# Side-chain changes in a minibinder against NrdR

Target, the bacterial transcriptional repressor NrdR: MKCRQCDAPDTRVIDSRNTDDGAAVRRRRSCPACEHRFTTFERYEEAPLQVLKRNGDRELFLRSKVQSGIEHAVKGRPVSAEQVVAIVDRVEETARTAGSPVETHALGEAVLDSLKELDLVSAMRFASVYRHFQDLADFERAASELSEP

Starting design, a 73-residue minibinder: SDKEEYERIMSELFKLIDRQIEALENNASYEEHKAIYDEALALRDRYYKKFGKKDFYIEKAVSVMEVAMRRAQ

The predicted pose of the binder on its target:
Amino acid sequence: MKCRQCDAPDTRVIDSRNTDDGAAVRRRRSCPACEHRFTTFERYEEAPLQVLKRNGDRELFLRSKVQSGIEHAVKGRPVSAEQVVAIVDRVEETARTAGSPVETHALGEAVLDSLKELDLVSAMRFASVYRHFQDLADFERAASELSEP
Amino acid sequence: SDKEEYERIMSELFKLIDRQIEALENNASYEEHKAIYDEALALRDRYYKKFGKKDFYIEKAVSVMEVAMRRAQ
């Protein structure tokens, strides 16, 4: 790791400690060129979750696109923002468990299953648009269809 | 053709979905929910008879309609 003070290419680790209940490693580093000392953290990086589009191409899973589709299905319904976030969390967990890449229709199915337990009107609204979903962009486009009177 | 039959089935399912939404919003009777559910089952059976397999979209719509019917009981 490069020195923050003089940009020397390599710094020496002089201390390491587990932190955040083992979720990170805190390291103290010293620059051999200028003797500057600083602290770094190492954390697990989550593997990218990919979505398989209907045309066979792949795209990154984006929580915001899935959340947008849910928000529009529940518009005007007794469904809280916290419940919407909980659905998105469940859908992402289901997708990670199923393995990358996850098919777009499987994401839609997971959303529909969660809405069915929560609010049947929202579930049927989502069902009316989700059958044509080809990719994550369709989650966002469904919003304009459901929002129109 | 197979494409035309698929599209007819899905068009009928759409009408049932719209009817289901209206029934839920108006607190319709169990009998109305049951009628919707029975028609959805008939569409599901028609799809299976024609194509020899289940359609996951139809199956999920039927499952939501079943819950709606049971809650109206």
């Amino acid at each position: 790791m490069k020195c923050r003070q003089c940009d020397a290419p390599d710094t020496r680790v002089i201390d390491s400690r587990n932190t955040d209940d083992g979720a990170a490693v805190r390291r103290r580093r010293s620059c051999p060129a200028c003797e500057h000392r600083f602290t770094t953290f190492e954390r697990y990086e989550e593997a990218p979750l990919q979505v398989l589009k209907r045309n066979g191409d792949r795209e990154l899973f984006l929580r915001s696109k899935v959340q947008s589709g849910i928000e529009h299905a529940v518009k005007g319904r007794p469904v809280s923002a916290e419940q919407v976030v909980a659905i998105v969390d469940r859908v992402e967990e289901t997708a990670r468990t199923a393995g990358s890449p996850v098919e777009t229709h499987a994401l839609g199915e997971a959303v529909l299953d969660s809405l069915k337990e929560l609010d049947l009107v929202s579930a049927m609204r989502f069902a009316s648009v989700y059958r044509h979903f080809q990719d994550l962009a369709d989650f966002e486009r469904a919003a304009s269809e459901l929002s129109e009177p | 053709s197979d494409k035309e039959e698929y599209e007819r089935i899905m068009s009928e399912l759409f009408k049932l979905i719209d009817r289901q939404i209206e029934a839920l919003e108006n607190n319709a009777s169990y009998e109305e929910h049951k009628a919707i559910y029975d028609e959805a089952l008939a569409l599901r059976d028609r799809y299976y008879k024609k194509f020899g397999k289940k359609d996951f979209y139809i199956e999920k719509a039927v499952s939501v309609m079943e819950v709606a019917m049971r809650r109206a009981q």

The site is a largely helical surface of NrdR, running roughly from His105 to Arg131. Its nonpolar residues, including Leu112, Leu120, Val121, Met124 and Tyr130, lie among acidic Glu109 and Asp113 and basic Lys116, Arg125 and Arg131. The binder meets this surface with helices 1 and 3.

All structures and effects on binding described here are computed predictions, not measurements. Each step makes one change to the incumbent, the best design so far, and is judged against it.

## Gln20→Asn

Gln20→Asn, in binder helix 1, lowers predicted affinity. Both amides rest against target Met124, so the contacts do not explain the loss. Asparagine is one methylene shorter and may simply fit the methionine less well. The starting design remains the incumbent.

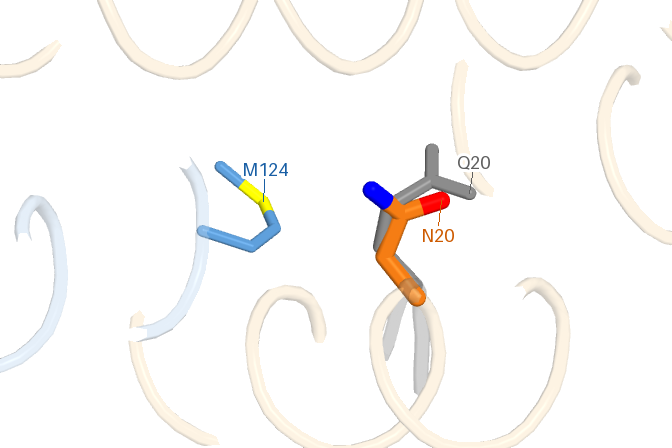
Gln20→Asn beside target Met124, with the old side chain in gray, the new one in orange and target residues in blue. Dashes in these pictures mark polar contacts in a single prediction; the text counts only contacts that most of the models share.

## Phe56→Tyr

With Phe56→Tyr in helix 3, predicted affinity is about the same. Phenylalanine lies against target His105 and Tyr130, whereas tyrosine only grazes these two and Glu109. Binder Val64 also loses its contact with target Ala123. The added hydroxyl brings no evident benefit, and Phe56 stays.

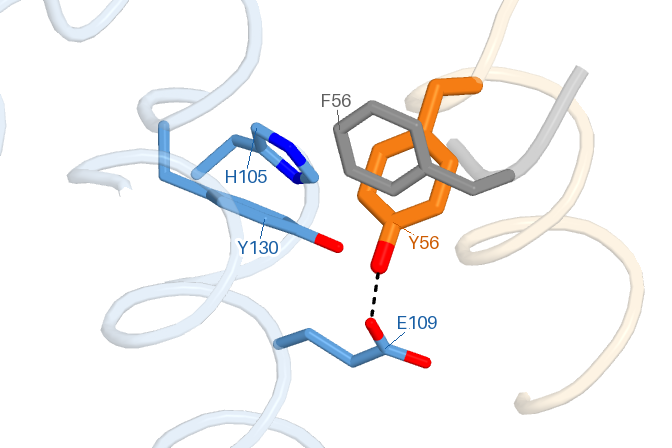
Phe56→Tyr with target His105, Glu109 and Tyr130.

## Glu25→Val

The Glu25→Val variant underperforms in silico by a wide margin. In the incumbent, this helix 1 glutamate forms a salt bridge with target Arg125; with valine, the pose cannot be predicted reliably. Loss of the charge pair is a plausible cause, perhaps compounded by valine's low helix propensity. The change is dropped.

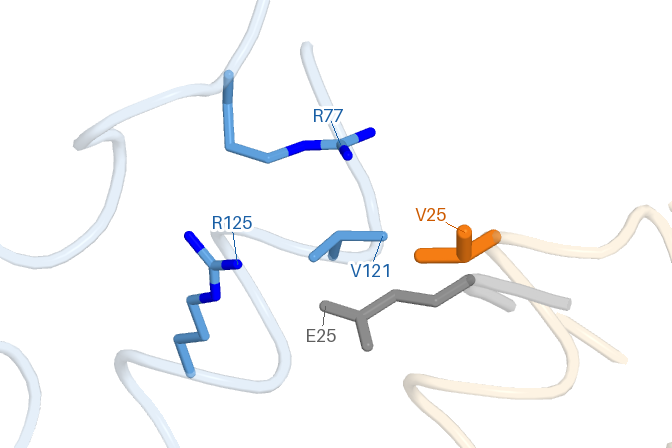
Glu25→Val with target Arg77, Val121 and Arg125.

## Phe56→Asp

When Phe56→Asp is made in helix 3, the modelled interface deteriorates. The ring's packing against target His105 and Tyr130 gives way to a carboxylate close to target Glu109. Since tyrosine loosens the same packing at no clear cost, repulsion between the two acids is the likelier explanation. Phe56 is retained.

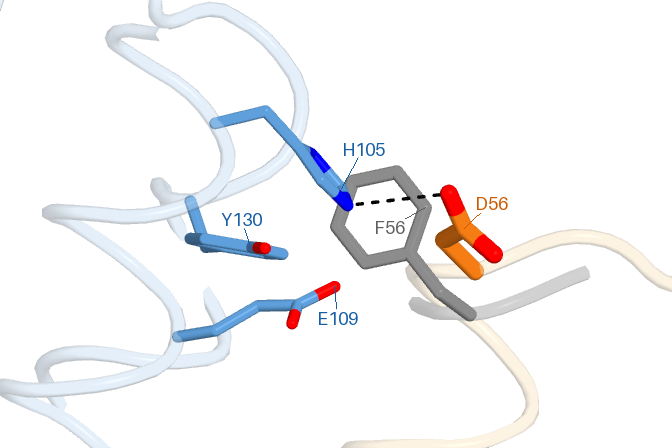
Phe56→Asp with target His105, Glu109 and Tyr130.

## Ala68→Gly

The Ala68→Gly variant is expected to be a weaker binder. Either residue makes only glancing contact from helix 3 with target Leu120, but the variant also loses the packing of binder Phe56 on target Tyr130. Glycine's flexibility may destabilize the helix that carries both positions. Alanine stays.

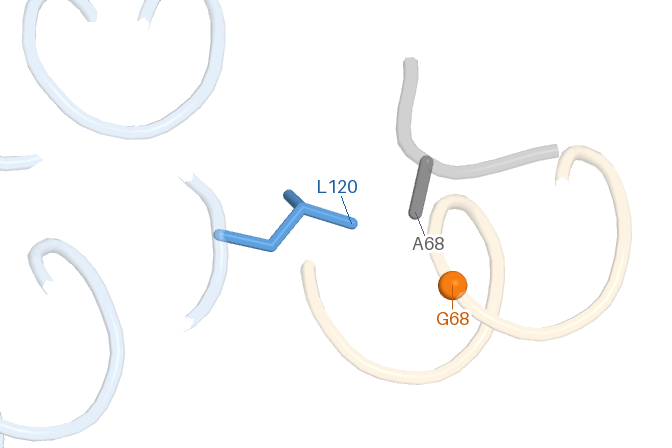
Ala68→Gly beside target Leu120.

## Arg71→Leu

Predicted affinity falls with Arg71→Leu, near the end of helix 3. Arginine lies against target Leu120, and although leucine might seem a natural partner for that residue, the variant has no dependable pose. The contacts therefore cannot show why it does worse, and the incumbent stands.

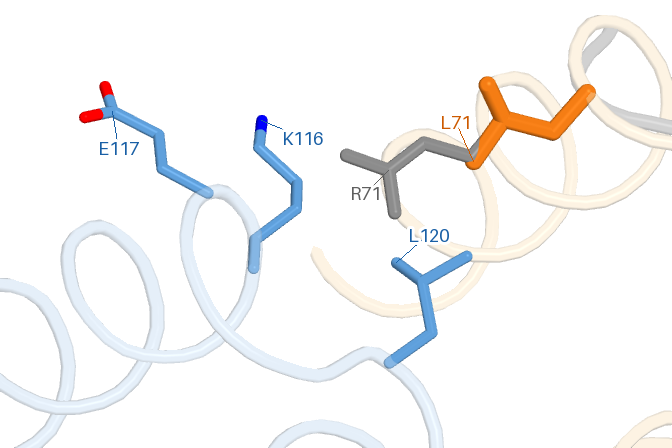
Arg71→Leu, with the variant overlaid on the earlier design's pose, near target Lys116, Glu117 and Leu120.

## Glu25→His

Glu25→His in helix 1 makes the modelled interface deteriorate sharply. Histidine is mostly uncharged at neutral pH and cannot reproduce the salt bridge with target Arg125, and the pose again becomes uncertain. Two quite different replacements now give the same result, which suggests that the negative charge matters here. Glu25 is kept.

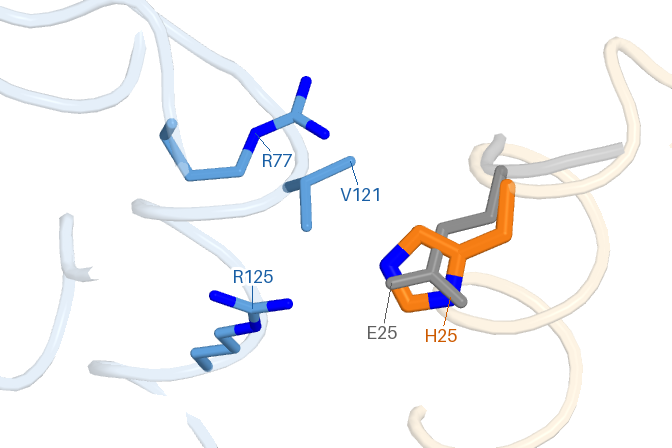
Glu25→His, with the variant overlaid on the earlier design's pose, near target Arg77, Val121 and Arg125.

## Leu24→Ala

After Leu24→Ala, predicted affinity falls steeply. From helix 1, leucine covers the nonpolar pair of target Leu120 and Val121, while the alanine variant cannot be placed with confidence. A lone methyl group probably reaches too little of this patch to bury it. The change is discarded.

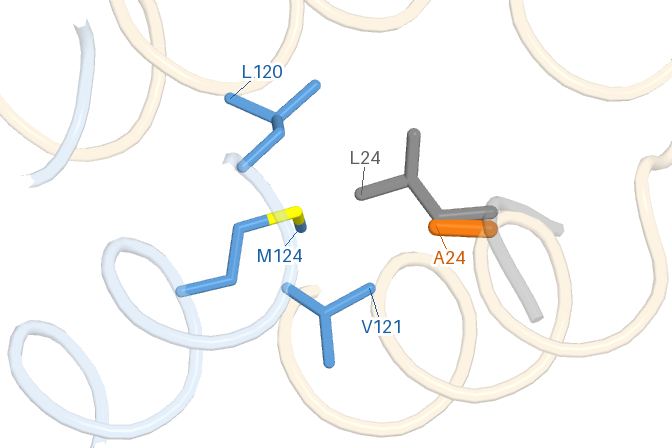
Leu24→Ala with target Leu120, Val121 and Met124.

## Arg71→Asn

Arg71→Asn performs on a par with the incumbent in silico. The shorter side chain only brushes target Leu120, where arginine packs, and binder Phe56 loses its contact with target His105. Taken with the leucine result, this suggests that polarity suits the end of helix 3 and that close packing there is dispensable. With no gain, Arg71 remains.

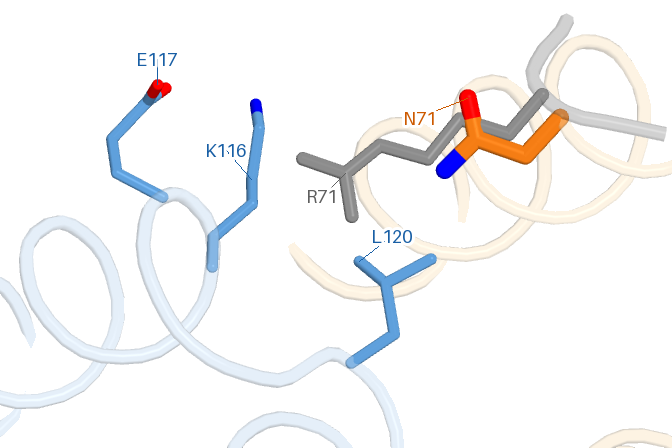
Arg71→Asn with target Lys116, Glu117 and Leu120.

## Ala68→Lys

With Ala68→Lys in helix 3, the design is expected to be a much weaker binder. Alanine sits just within reach of target Leu120; lysine leaves the pose unresolved. A long, charged side chain may be hard to accommodate beside this nonpolar residue. Alanine, small but more helix-friendly than glycine, is retained.

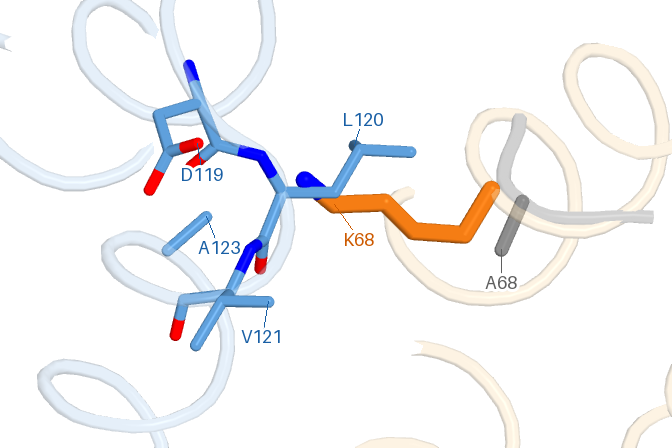
Ala68→Lys, with the variant overlaid on the earlier design's pose, near target Asp119, Leu120, Val121 and Ala123.

## Phe14→Gln

Phe14→Gln, in helix 1, outperforms the incumbent in silico. Phenylalanine contacts target Ser128 and Arg131, whereas glutamine keeps only Ser128, and binder Phe56 no longer packs against target His105. These losses do not account for the gain, although a flexible amide may suit this polar edge of the site better than a bulky ring. The Gln14 design becomes the incumbent.

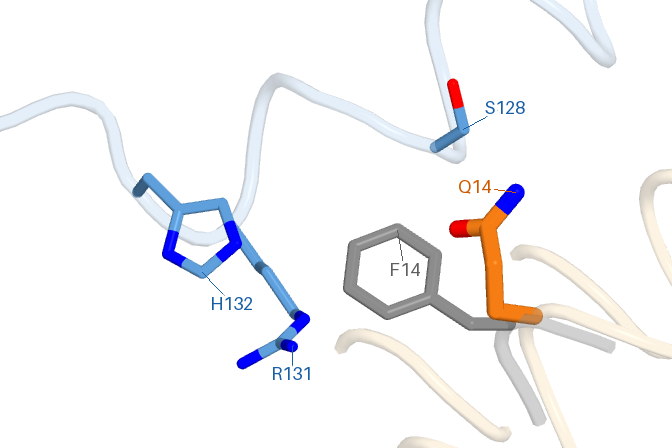
Phe14→Gln with target Ser128, Arg131 and His132.

## Ile21→Phe

The modelled interface deteriorates greatly with Ile21→Phe. Isoleucine, in helix 1, fits against target Met124 and Arg125, but no trustworthy pose emerges for phenylalanine. Both are hydrophobic, so the size and shape of the rigid ring are the probable difficulty. Ile21 stays.

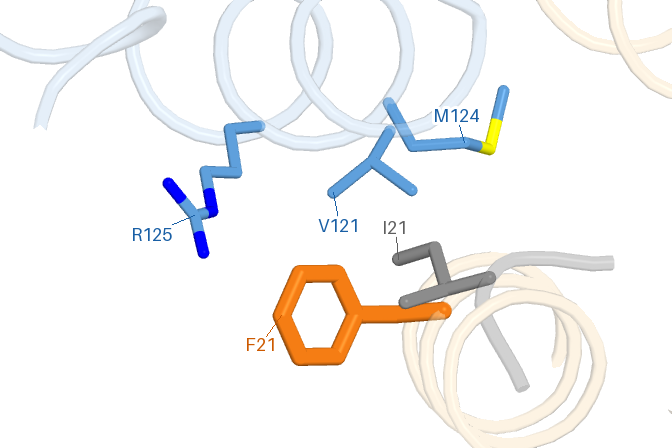
Ile21→Phe with target Val121, Met124 and Arg125.

## Lys60→Met

With Lys60→Met in helix 3, predicted affinity rises. In the incumbent, lysine lies along target Glu109 and Leu112 and forms salt bridges with Glu109 and Asp113. Methionine gives up both charge pairs and settles against target Leu112, Ala127 and Tyr130. Burying this nonpolar surface plausibly repays more than the salt bridges, which must compete with water.

Elsewhere, binder Phe56 regains target His105, binder Arg71 gains a hydrogen bond to the backbone of target Lys116, and binder Ile21 loses its contact with target Arg125. Met60 is carried forward with Gln14.

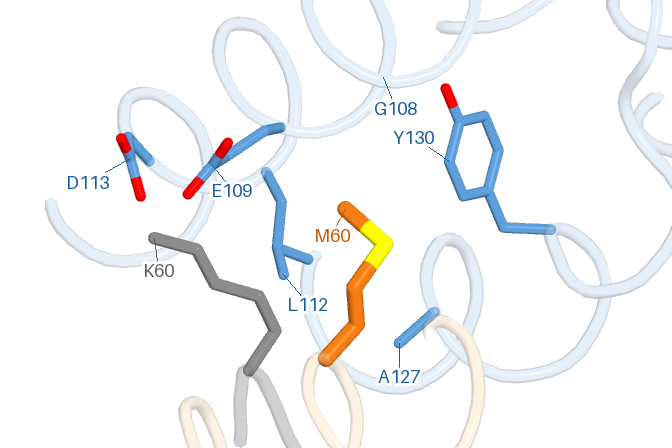
Lys60→Met with target Gly108, Glu109, Leu112, Asp113, Ala127 and Tyr130.

## Leu24→Tyr

Leu24→Tyr in helix 1 underperforms heavily in silico. Tyrosine keeps leucine's contacts with target Leu120 and Val121 and adds Met124, while binder Glu25 gains a salt bridge with target Arg77. However, binder Met65 loses its packing on target Met124. The larger ring may disturb how the two binder helices share that methionine, though the contacts alone do not explain so large a loss. Leu24 is kept.

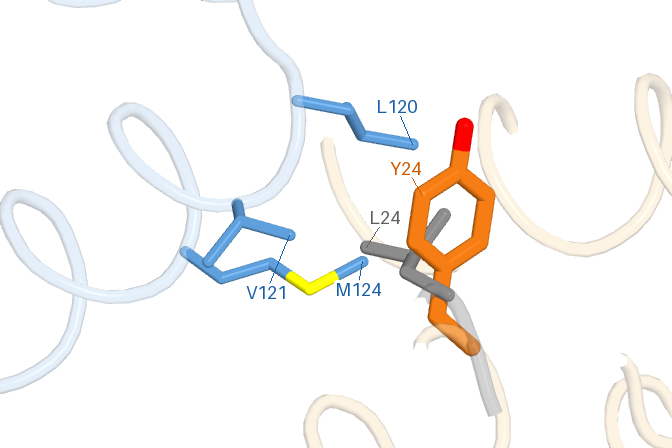
Leu24→Tyr with target Leu120, Val121 and Met124.

## Tyr6→Phe

Tyr6→Phe, early in helix 1, leaves predicted affinity essentially unchanged. Tyrosine has no consistent contact with the target, whereas phenylalanine meets target Phe139, outside the main site. This peripheral aromatic contact appears to add little, and the change is not adopted.

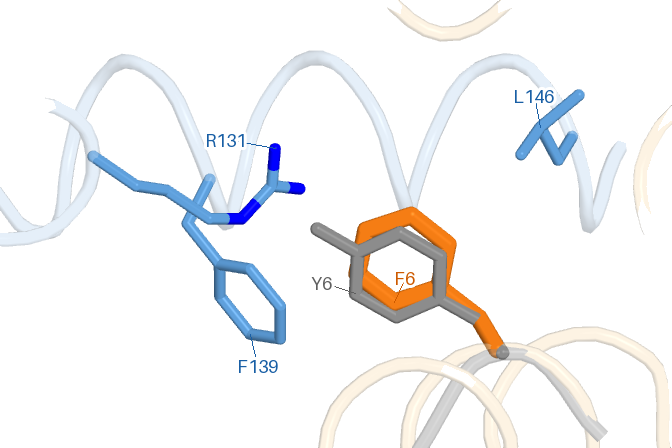
Tyr6→Phe, with the old binder overlaid on the new pose, near target Arg131, Phe139 and Leu146.

## Tyr57→Gln

The modelled interface improves with Tyr57→Gln in helix 3. In the incumbent, tyrosine packs only against target Arg131. Glutamine keeps that contact, adds target Tyr130 and forms hydrogen bonds to the backbone of target Ala127 and Ser128. Backbone carbonyls near the end of a helix often lack partners, and an amide can donate to them, which probably explains the gain. Gln57 joins Gln14 and Met60 in the incumbent.

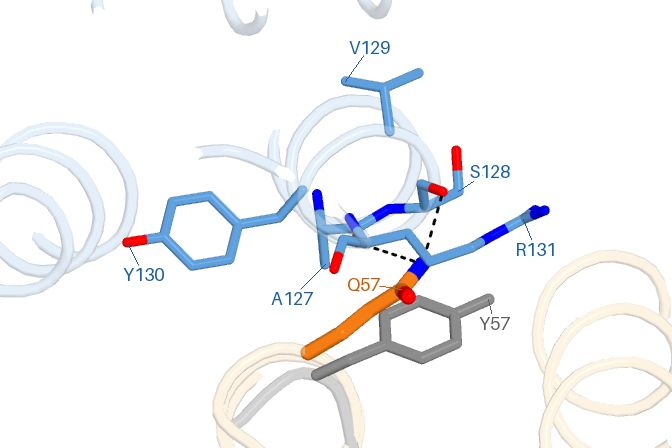
Tyr57→Gln with target Ala127, Ser128, Val129, Tyr130 and Arg131.

## Ile21→Arg

The Ile21→Arg variant is expected to be a far weaker binder. Isoleucine packs from helix 1 against target Met124, while arginine only skims Met124 and Arg125. As with phenylalanine, a larger residue seems unable to reproduce the compact aliphatic fit, and a positive charge near target Arg125 may add to the cost. Ile21 is retained.

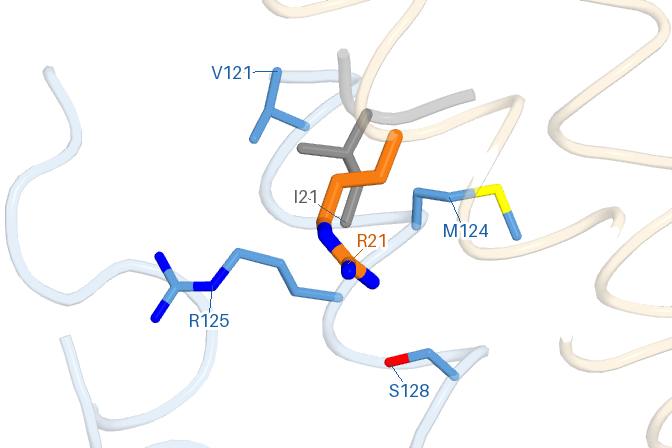
Ile21→Arg with target Val121, Met124, Arg125 and Ser128.

## Tyr6→Leu

With Tyr6→Leu, the modelled interface neither improves nor deteriorates appreciably. Tyrosine now lightly touches target Arg131, and leucine makes no persistent contact. Together with the phenylalanine result, this suggests that this helix 1 position contributes little to binding. Tyr6 stays.

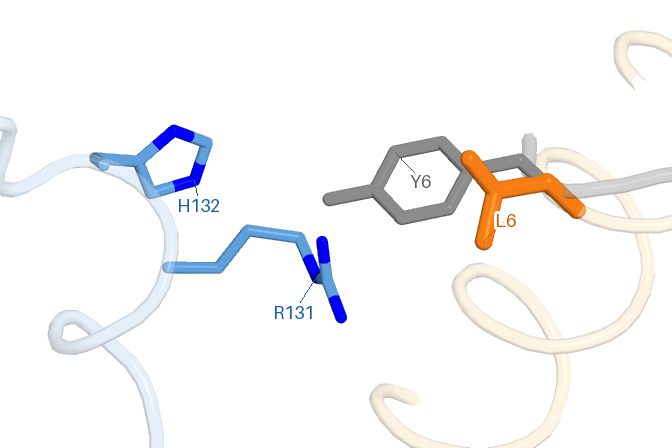
Tyr6→Leu with target Arg131 and His132.

## Phe56→Pro

Phe56→Pro roughly matches the incumbent in silico. Like phenylalanine, proline rests against target His105 and Tyr130. The position lies near the start of helix 3, where proline is usually tolerated, and its small ring appears to supply enough packing without the charge that aspartate brings. The incumbent keeps Phe56.

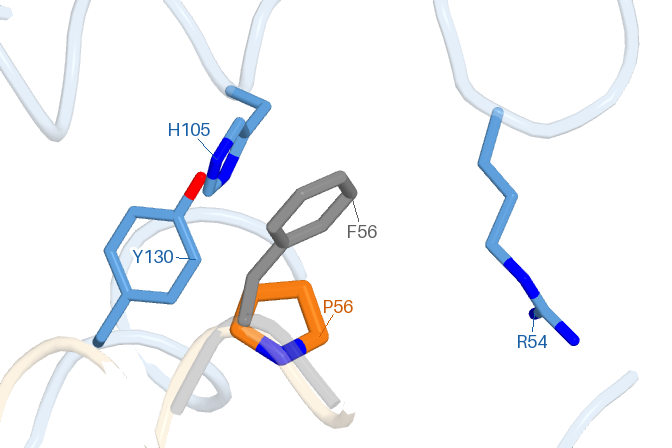
Phe56→Pro with target Arg54, His105 and Tyr130.

## Phe14→Gln, Lys60→Met and Tyr57→Gln together

The best design overall carries these three changes: SDKEEYERIMSELQKLIDRQIEALENNASYEEHKAIYDEALALRDRYYKKFGKKDFQIEMAVSVMEVAMRRAQ

It far outperforms the starting design in silico, and its interface is predicted with confidence.

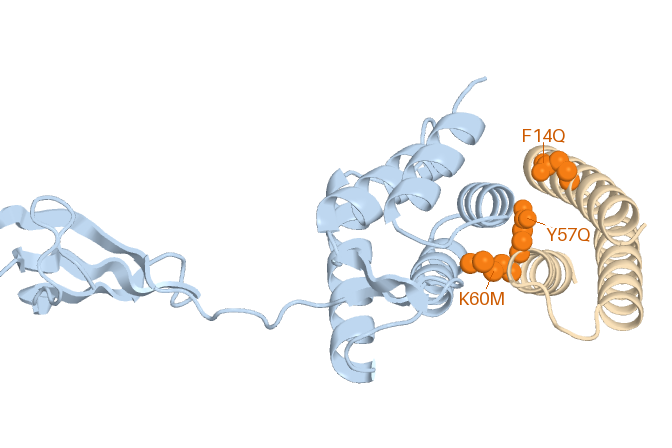
The whole final complex, with the target in pale blue, the binder in pale orange and the side chains changed from the start as orange spheres.

## What NrdR wants from a binder

The predictions favor a closely fitted nonpolar core over target Leu112, Leu120, Val121 and Met124. Binder Ile17, Gln20, Ile21, Val64 and Met65 surround target Met124, while binder Leu24 and Val67 cover target Leu120. Among the residues tried, isoleucine is strongly preferred at binder position 21 and leucine at 24, and glutamine does better than the shorter asparagine at 20. At position 60, methionine reaching target Leu112 and Tyr130 is favored over a salt-bridging lysine.

Around this core, the predictions favor glutamine over the original aromatic residues at binder positions 14 and 57, with Gln57 bonding to the target backbone at Ala127 and Ser128. Binder Ser63 and Arg71 form hydrogen bonds with target Lys116. Glutamate is preferred at position 25, although it is tested only in the starting design and its salt bridge with target Arg125 is not among the final contacts. Position 56 accepts several uncharged rings, and position 6 is indifferent to the changes tried.

The modelled results argue against large aromatics at binder positions 21 and 24, arginine at 21, alanine at 24 and removal of the acid at 25. They also disfavor an acid at 56 beside target Glu109, glycine or lysine in place of binder Ala68, and leucine at 71.